# A nanobody against the loader and inhibitor of G40P

The target is the loader and inhibitor of G40P protein, a small chain rich in acidic residues.

Target sequence: MDSTEIISQLIQRRKDLHPDDPAIQEIWNEMVEVLKDNEEKTISLFNSSSKEELYWLSEIFEDLSFEFQSKKLIDCLLELQEKSPDIDMEDDILYAKESMNNDQ

Starting nanobody: QWQLVESGGGLVQAGGSLRLSCTASGFTSSSKYMGWYRQTAGNEREWVAFIDSLFGTYYADSVKGRFTISRDNAKNTVYLQMNSLKPEDTAVYYCATKTASPSGSYSWGQGTPVTVSS

Predicted structure:
Amino acid sequence: MDSTEIISQLIQRRKDLHPDDPAIQEIWNEMVEVLKDNEEKTISLFNSSSKEELYWLSEIFEDLSFEFQSKKLIDCLLELQEKSPDIDMEDDILYAKESMNNDQ
Amino acid sequence: QWQLVESGGGLVQAGGSLRLSCTASGFTSSSKYMGWYRQTAGNEREWVAFIDSLFGTYYADSVKGRFTISRDNAKNTVYLQMNSLKPEDTAVYYCATKTASPSGSYSWGQGTPVTVSS
């Protein structure tokens, strides 16, 4: 099963849970593990994602920014926000920017 | 930071209905989740219902079928229609918003008391 299909299944599991469900952290960890080793594939996935998929994926933007330490990822997220400003990604993108080291 | 104002609580007989509302202000964007918790004396807050900004709804088993949550994004307002109320629904009801990232946090209202008499 490729990473796109795995992420789609994880989104389905995520959207069925209420916001206090402790299983959410496990789903977040699985998503990050699938994506963290390939930034270009991650960016490609985000750019091909629907608004509904981005709504759920925004929850791991912070963790991926921490893993990648990449301005390229941040630029991708900012472009996604301009294209889809109505799906509540603003705080998650701020957290992703704050996860970057200031020394670079 | 969100400022949340609840209304609609009160005293009602078992079998009756109440409608709670909560208006959020202080942010320029909507929160990912808005919803309701409740708390009885000596117990932890328990979730009651949530609605996401895509209008997906989530209910605790104890209220499913009796309570209905809805959202008006233009007014930043969430509503909880509570029907067929039981004495065990007696609690302080708190409006809440949540961002959904690990660094996100809850914002809470002051609470609105609901008493259901038998």

All structures and outcomes described here are computed predictions, not measurements. Residues are numbered sequentially along each chain, without an antibody numbering scheme.

The site is mostly helical. It includes the target's aromatic Trp28, Tyr55, Trp56 and Tyr95 among carboxylates such as Glu59, Glu62, Asp63 and Asp92, while loops contribute Leu17 through Asp20, Ile87 and Asp88. The nanobody meets this surface with all three CDRs and some framework. Each mutant is compared with its parent, the best design at that point.

## CDR1 and CDR2 at the target's loops

Tyr58Leu, in the binder's CDR2, comes out behind in the prediction. The parent's tyrosine lies against target Leu17 and His18 and hydrogen bonds to the backbone of Lys15. Leucine remains hydrophobic but has neither ring nor hydroxyl. Their absence is a plausible cause, although the mutant cannot be placed reliably enough to tell.

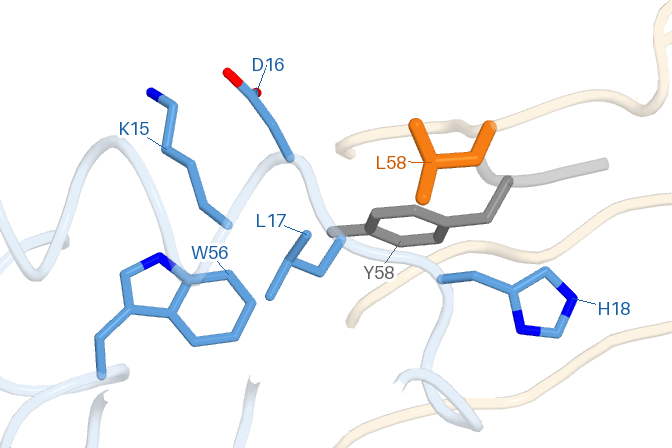
Binder Tyr58Leu, with the old side chain in gray, the new in orange, and target Lys15, Leu17, His18 and their neighbours in blue. These views use one predicted model apiece and draw its polar contacts as dashes; the text goes by what most predictions agree on, which may be fewer bonds.

Tyr33Ser, in CDR1, also falls behind the parent. Tyrosine here rests on target Pro19 and Trp56 and hydrogen bonds to Arg14. The mutant's pose is uncertain, but serine is probably too short to span those residues, despite keeping a hydroxyl.

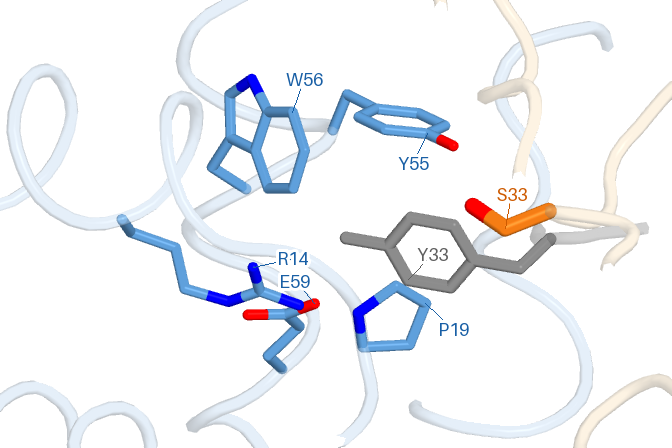
Binder Tyr33Ser, laid onto the parent's pose, with target Arg14, Pro19 and Trp56.

With Tyr58Ala, the design comes out behind. A methyl group offers little in place of the ring along target Leu17 and His18, and no dependable pose emerges. Taken with the leucine result, this suggests that the position needs more than hydrophobic character alone.

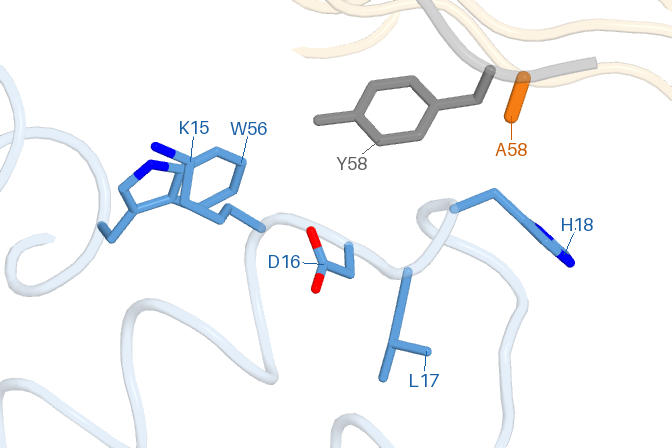
Binder Tyr58Ala beside target Lys15, Leu17 and His18.

The prediction puts Ser53Arg, in CDR2, behind the parent. Serine hydrogen bonds to target Tyr55 and Asp88, and its backbone also bonds to Tyr55. Arginine complements the aspartate's charge but may be too large for this close arrangement; its own contacts cannot be assigned with confidence.

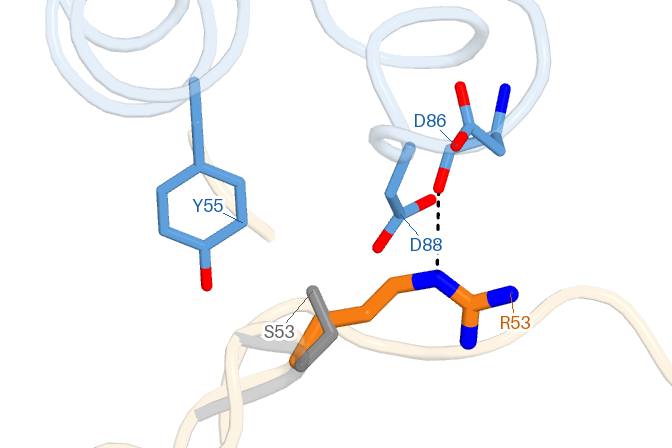
Binder Ser53Arg near target Tyr55, Asp86 and Asp88.

Ser30Arg, in CDR1, comes out about level and is not kept. Serine's hydrogen bond to target Asp88 gives way to packing and a salt bridge with Glu90. The new interaction appears to be worth roughly as much as the old, so the starting nanobody remains the parent.

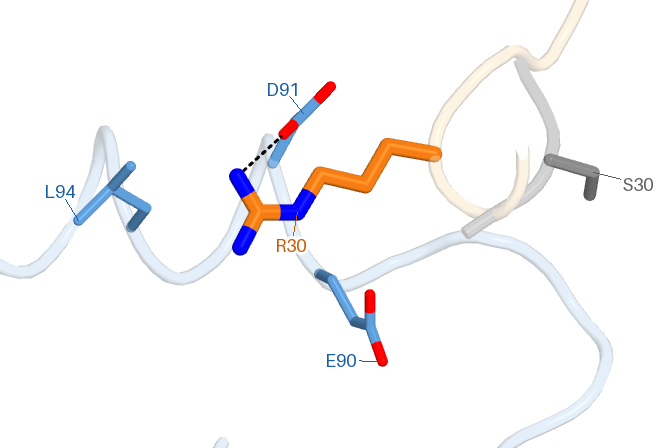
Binder Ser30Arg, with the old binder laid onto the new pose, near target Glu90, Asp91 and Leu94.

## CDR3 against the acidic helices

Pro102Arg, in CDR3, comes out far ahead in the prediction and becomes the parent. Proline touches only target Trp28. Arginine keeps that contact, hydrogen bonds to Asn29, and lies against Asp63, with which it forms a salt bridge. Its long aliphatic stem and charged tip seem well matched to an indole with polar and acidic neighbours. Elsewhere, binder Tyr33 loses its contact with target Trp56.

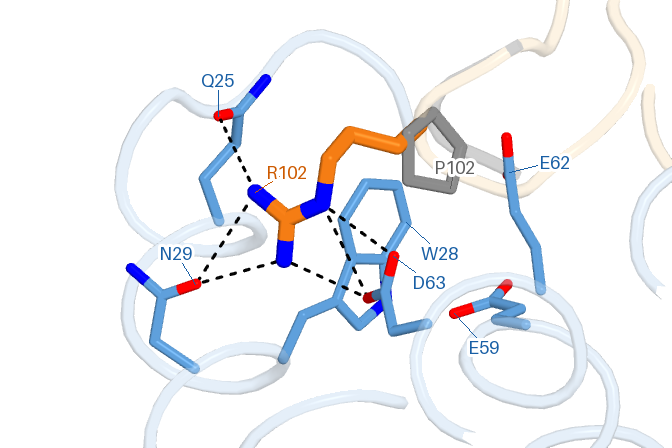
Binder Pro102Arg among target Trp28, Asn29, Glu62 and Asp63.

Ala100Leu, in the same loop, trails this new parent. Both side chains sit against target Glu59, so the added bulk finds no new partner. Binder Lys98 gains a salt bridge to target Asp20, while binder Tyr58 loses a contact with target Pro19. A larger hydrocarbon beside a carboxylate may be unfavorable, but these mixed changes do not settle the cause.

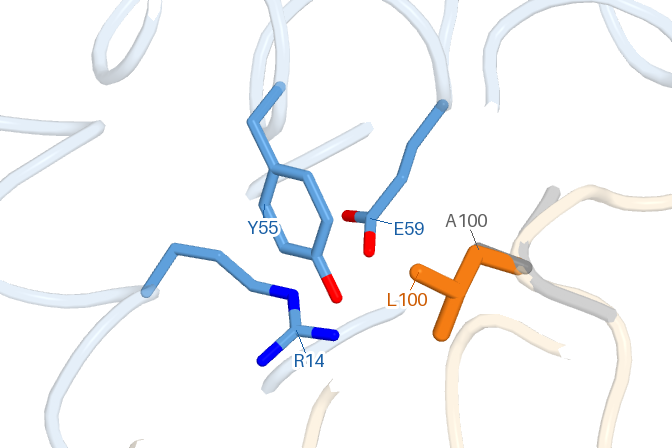
Binder Ala100Leu with target Arg14, Tyr55 and Glu59.

Arg102Tyr comes out behind. Tyrosine leans on target Glu62 and gives up arginine's interactions with Trp28, Asn29 and Asp63. Other contacts shift as well: binder Thr99 gains a hydrogen bond to target Asp91, and the side chain of binder Ser53 loses its bond to target Tyr55. The rearrangement apparently cannot make up for what arginine supplied.

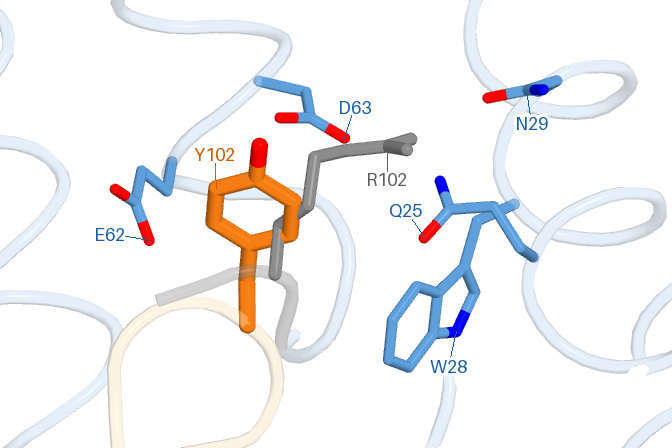
Binder Arg102Tyr near target Trp28, Asn29, Glu62 and Asp63.

## Around target Tyr55 and Trp56

Ser53Arg, now made alongside Arg102, lands behind the parent. The new arginine contacts target Tyr55, but serine's hydrogen bonds to Tyr55 and Asp88 are gone. The backbones of binder Ser31 and Lys32 pick up bonds to Asp88 instead, which seems an inadequate replacement.

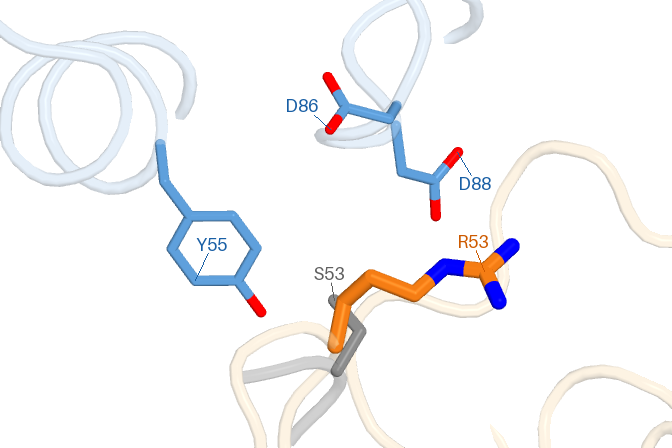
Binder Ser53Arg beside target Tyr55, Asp86 and Asp88.

Tyr33Phe comes out far ahead, and the parent now carries it together with Arg102. Removing the hydroxyl costs the hydrogen bond to target Arg14, but the ring stays on Pro19 and regains Trp56. CDR2 adjusts too: binder Asp52 and Ser53 settle against target Tyr55, and binder Leu54 against target Glu52. The side-chain bond from Ser53 to Tyr55 disappears, as does the contact of binder Tyr58 with Pro19. A likely reading is that a plain ring seats better on this nonpolar patch, and that the hydroxyl's bond did not repay the cost of accommodating it.

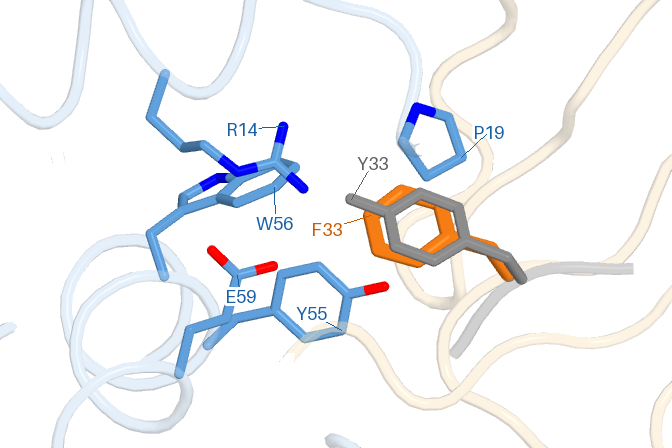
Binder Tyr33Phe among target Arg14, Pro19, Tyr55 and Trp56.

Leu54Asn, in CDR2, drops behind in the prediction. Leucine fits against target Glu52 and Tyr55, whereas asparagine only grazes Tyr55, and binder Asp52 loses its contact with that ring too. The side chains are similar in size, which points to leucine's nonpolar surface as the useful feature.

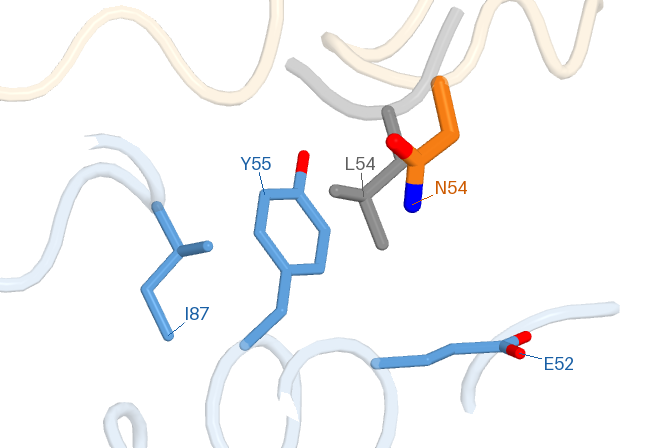
Binder Leu54Asn near target Glu52, Tyr55 and Ile87.

## CDR3 near target Pro19

Gly104Trp leaves the design behind its parent. Glycine has only a marginal contact with target Tyr95, while the indole reaches Pro19. Binder Ala100 and Ser101 gain contacts with target Tyr95 and Asp92, respectively. However, binder Arg102 loses its hydrogen bond to target Asn29, and the backbone of binder Ser103 loses its bond to target Glu62. The bulky residue may reshape CDR3 at the expense of more useful interactions.

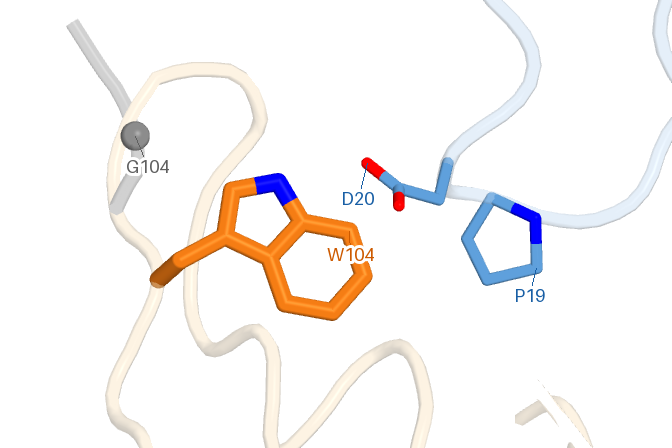
Binder Gly104Trp, with the old binder laid onto the new pose, beside target Pro19 and Asp20.

## CDR2 and CDR1 on the aromatic patch

On the parent containing Phe33, Ser53Arg comes out behind. Arginine retains the backbone hydrogen bond and packing with target Tyr55, replaces serine's bond to Asp88 with a salt bridge, and bonds to the backbone of Asp86. These contacts look favorable and do not explain the result. The cost of ordering and desolvating a long, charged side chain is one possibility.

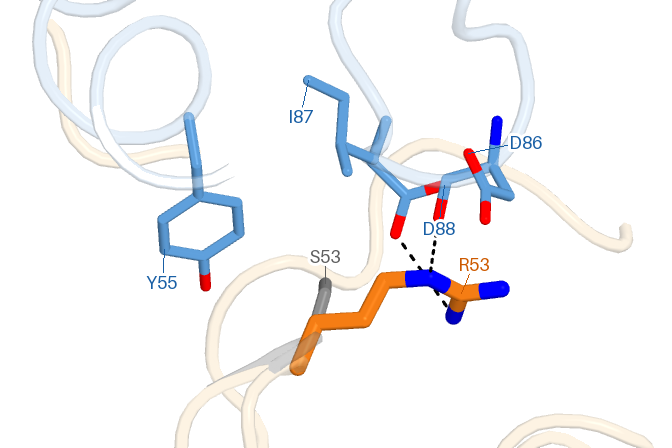
Binder Ser53Arg with target Tyr55, Asp86, Ile87 and Asp88.

Leu54Gly also falls behind. Without a side chain, the position no longer reaches target Glu52 or Tyr55 and has no consistent partner. Farther away, binder Ser101 gains a hydrogen bond to target Asp92, and binder Thr99 leaves target Asp91. As with asparagine, the missing leucine packing is the simplest explanation.

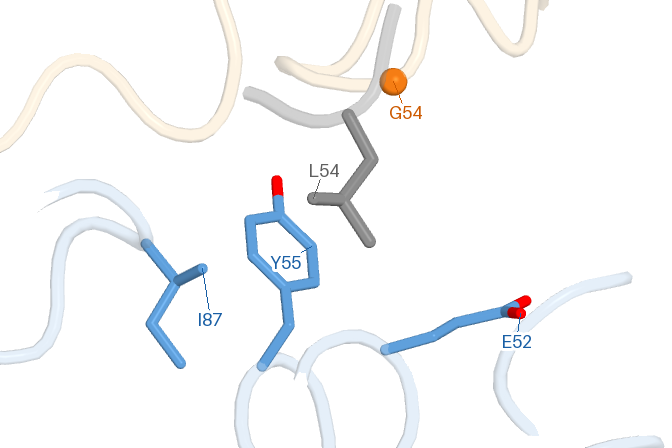
Binder Leu54Gly beside target Glu52, Tyr55 and Ile87.

Phe33Ser comes out far behind in the prediction. It removes the ring that covers target Pro19 and Trp56, and the complex can no longer be modelled with confidence. Serine trails both tyrosine and phenylalanine here, suggesting that the ring is this position's main contribution.

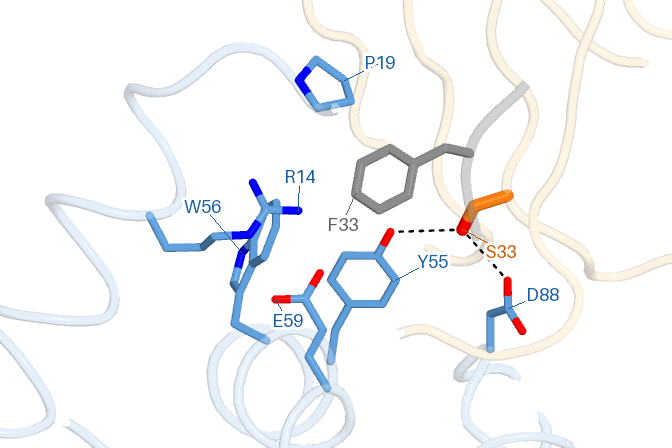
Binder Phe33Ser with target Arg14, Pro19, Tyr55 and Trp56.

## CDR3 at target Trp28 and Asp63

The charge reversal Arg102Glu finishes behind the parent. Glutamate still touches target Trp28, but the hydrogen bond to Asn29 and the salt bridge to Asp63 are lost. Its carboxylate now sits close to that of Asp63, where repulsion probably adds to the cost.

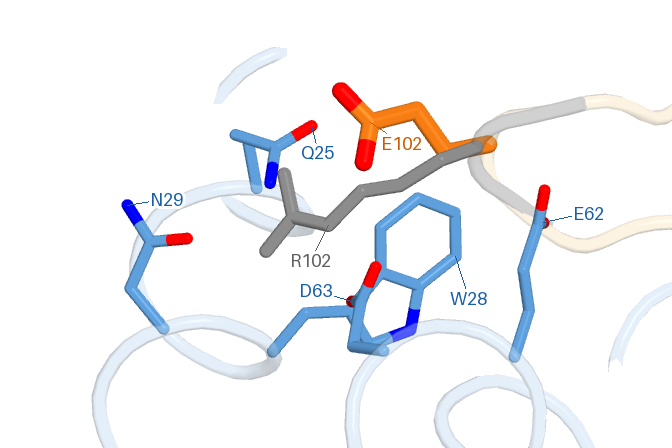
Binder Arg102Glu near target Trp28, Asn29 and Asp63.

Arg102Leu comes out behind as well. Leucine preserves the contact with target Trp28 and introduces no like charge, yet it cannot bond to Asn29 or Asp63. As with glutamate, binder Lys98 also slips off target Pro19. Contact with the indole alone thus seems insufficient to account for arginine's advantage.

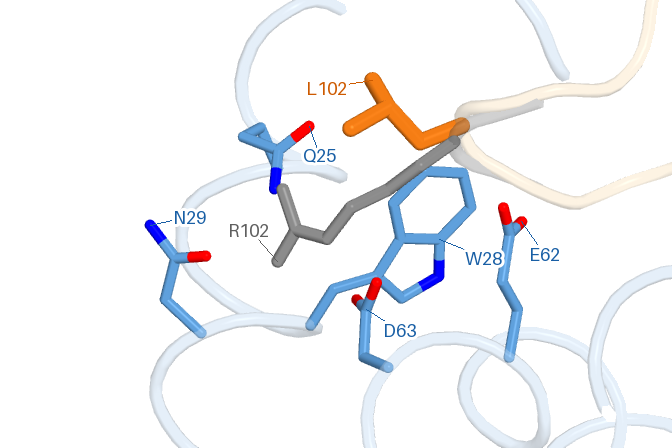
Binder Arg102Leu beside target Trp28, Asn29 and Asp63.

## CDR1 along target Asp88 to Asp92

Ser30Arg roughly ties with the current parent and is not carried forward. Serine by now only brushes target Asp88, and arginine lies against Glu90, this time without a salt bridge. Binder Ser101 gains a bond to target Asp92 as binder Thr99 loses touch with target Asp91. A level result on different parents suggests that little depends on this side chain.

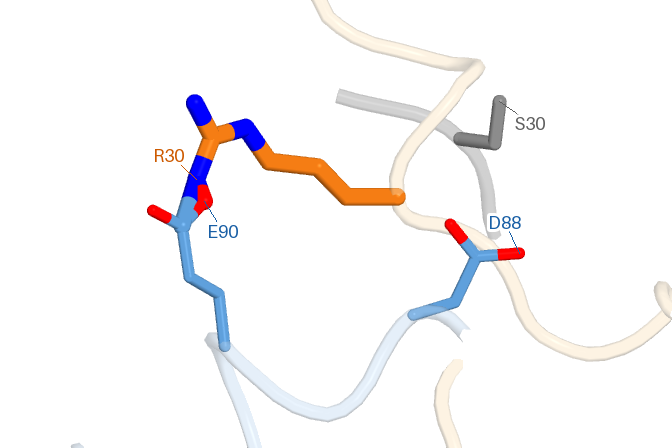
Binder Ser30Arg near target Asp88 and Glu90.

Lys32Tyr, in CDR1, ends up far behind in the prediction. Lysine runs along target Tyr55 and Asp88, hydrogen bonds to their backbones and to target Ser58, and forms a salt bridge with Asp92. The mutant has no trustworthy pose. A rigid, neutral ring presumably cannot replace a flexible, positively charged side chain among so many oxygen atoms.

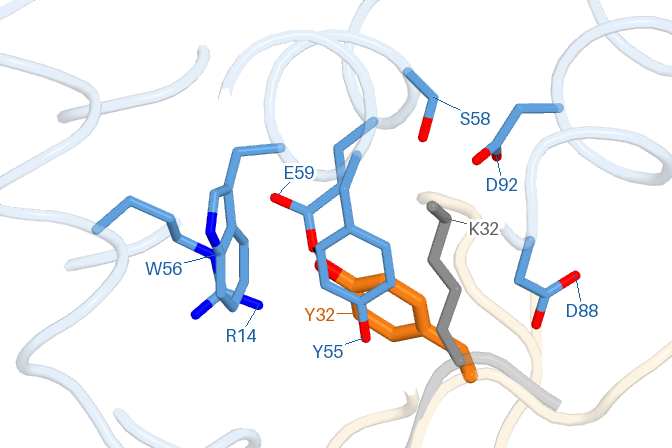
Binder Lys32Tyr among target Tyr55, Ser58, Asp88 and Asp92.

## The interface as a whole

The best design carries Tyr33Phe and Pro102Arg. It comes out far ahead of the starting nanobody, and its interface is predicted with confidence.

Final nanobody: QWQLVESGGGLVQAGGSLRLSCTASGFTSSSKFMGWYRQTAGNEREWVAFIDSLFGTYYADSVKGRFTISRDNAKNTVYLQMNSLKPEDTAVYYCATKTASRSGSYSWGQGTPVTVSS

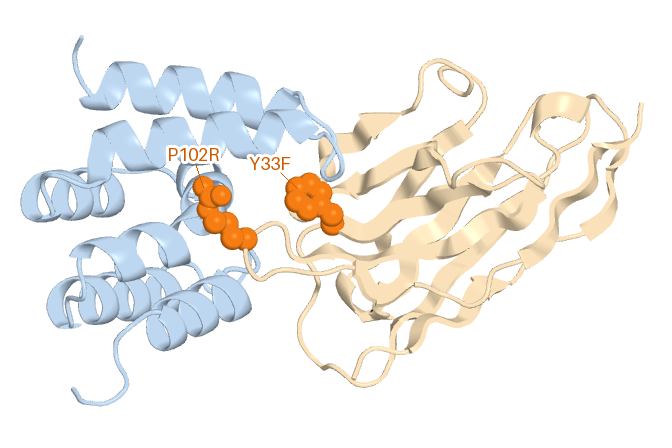
The final complex, with the target in pale blue, the binder in pale orange, and the substituted Phe33 and Arg102 side chains as orange spheres.

The predictions favor positive charge where it has specific partners: binder Lys32 among target Tyr55, Ser58, Asp88 and Asp92, and binder Arg102 across target Trp28, Asn29 and Asp63. The target's acidity does not make arginine useful everywhere. It changes little at binder position 30, and at position 53 it consistently trails the small, hydrogen-bonding serine.

They also favor well-fitted rings and nonpolar surface. Binder position 33 does best with phenylalanine on target Pro19 and Trp56, position 54 with leucine against target Glu52 and Tyr55, and position 58 with tyrosine along target Lys15, Leu17 and His18. The modelled interface further retains hydrogen bonds from binder Tyr37 and Tyr106 to target Asp20, and from binder Ser103 to target Glu62, although no mutant tests their importance.

The binder substitutions most strongly disfavored are tyrosine for Lys32 and serine for Phe33. The predictions also argue against removing the ring at 58, making 54 polar or tiny, adding bulk at Ala100 or Gly104, and putting a neutral or acidic residue in place of Arg102.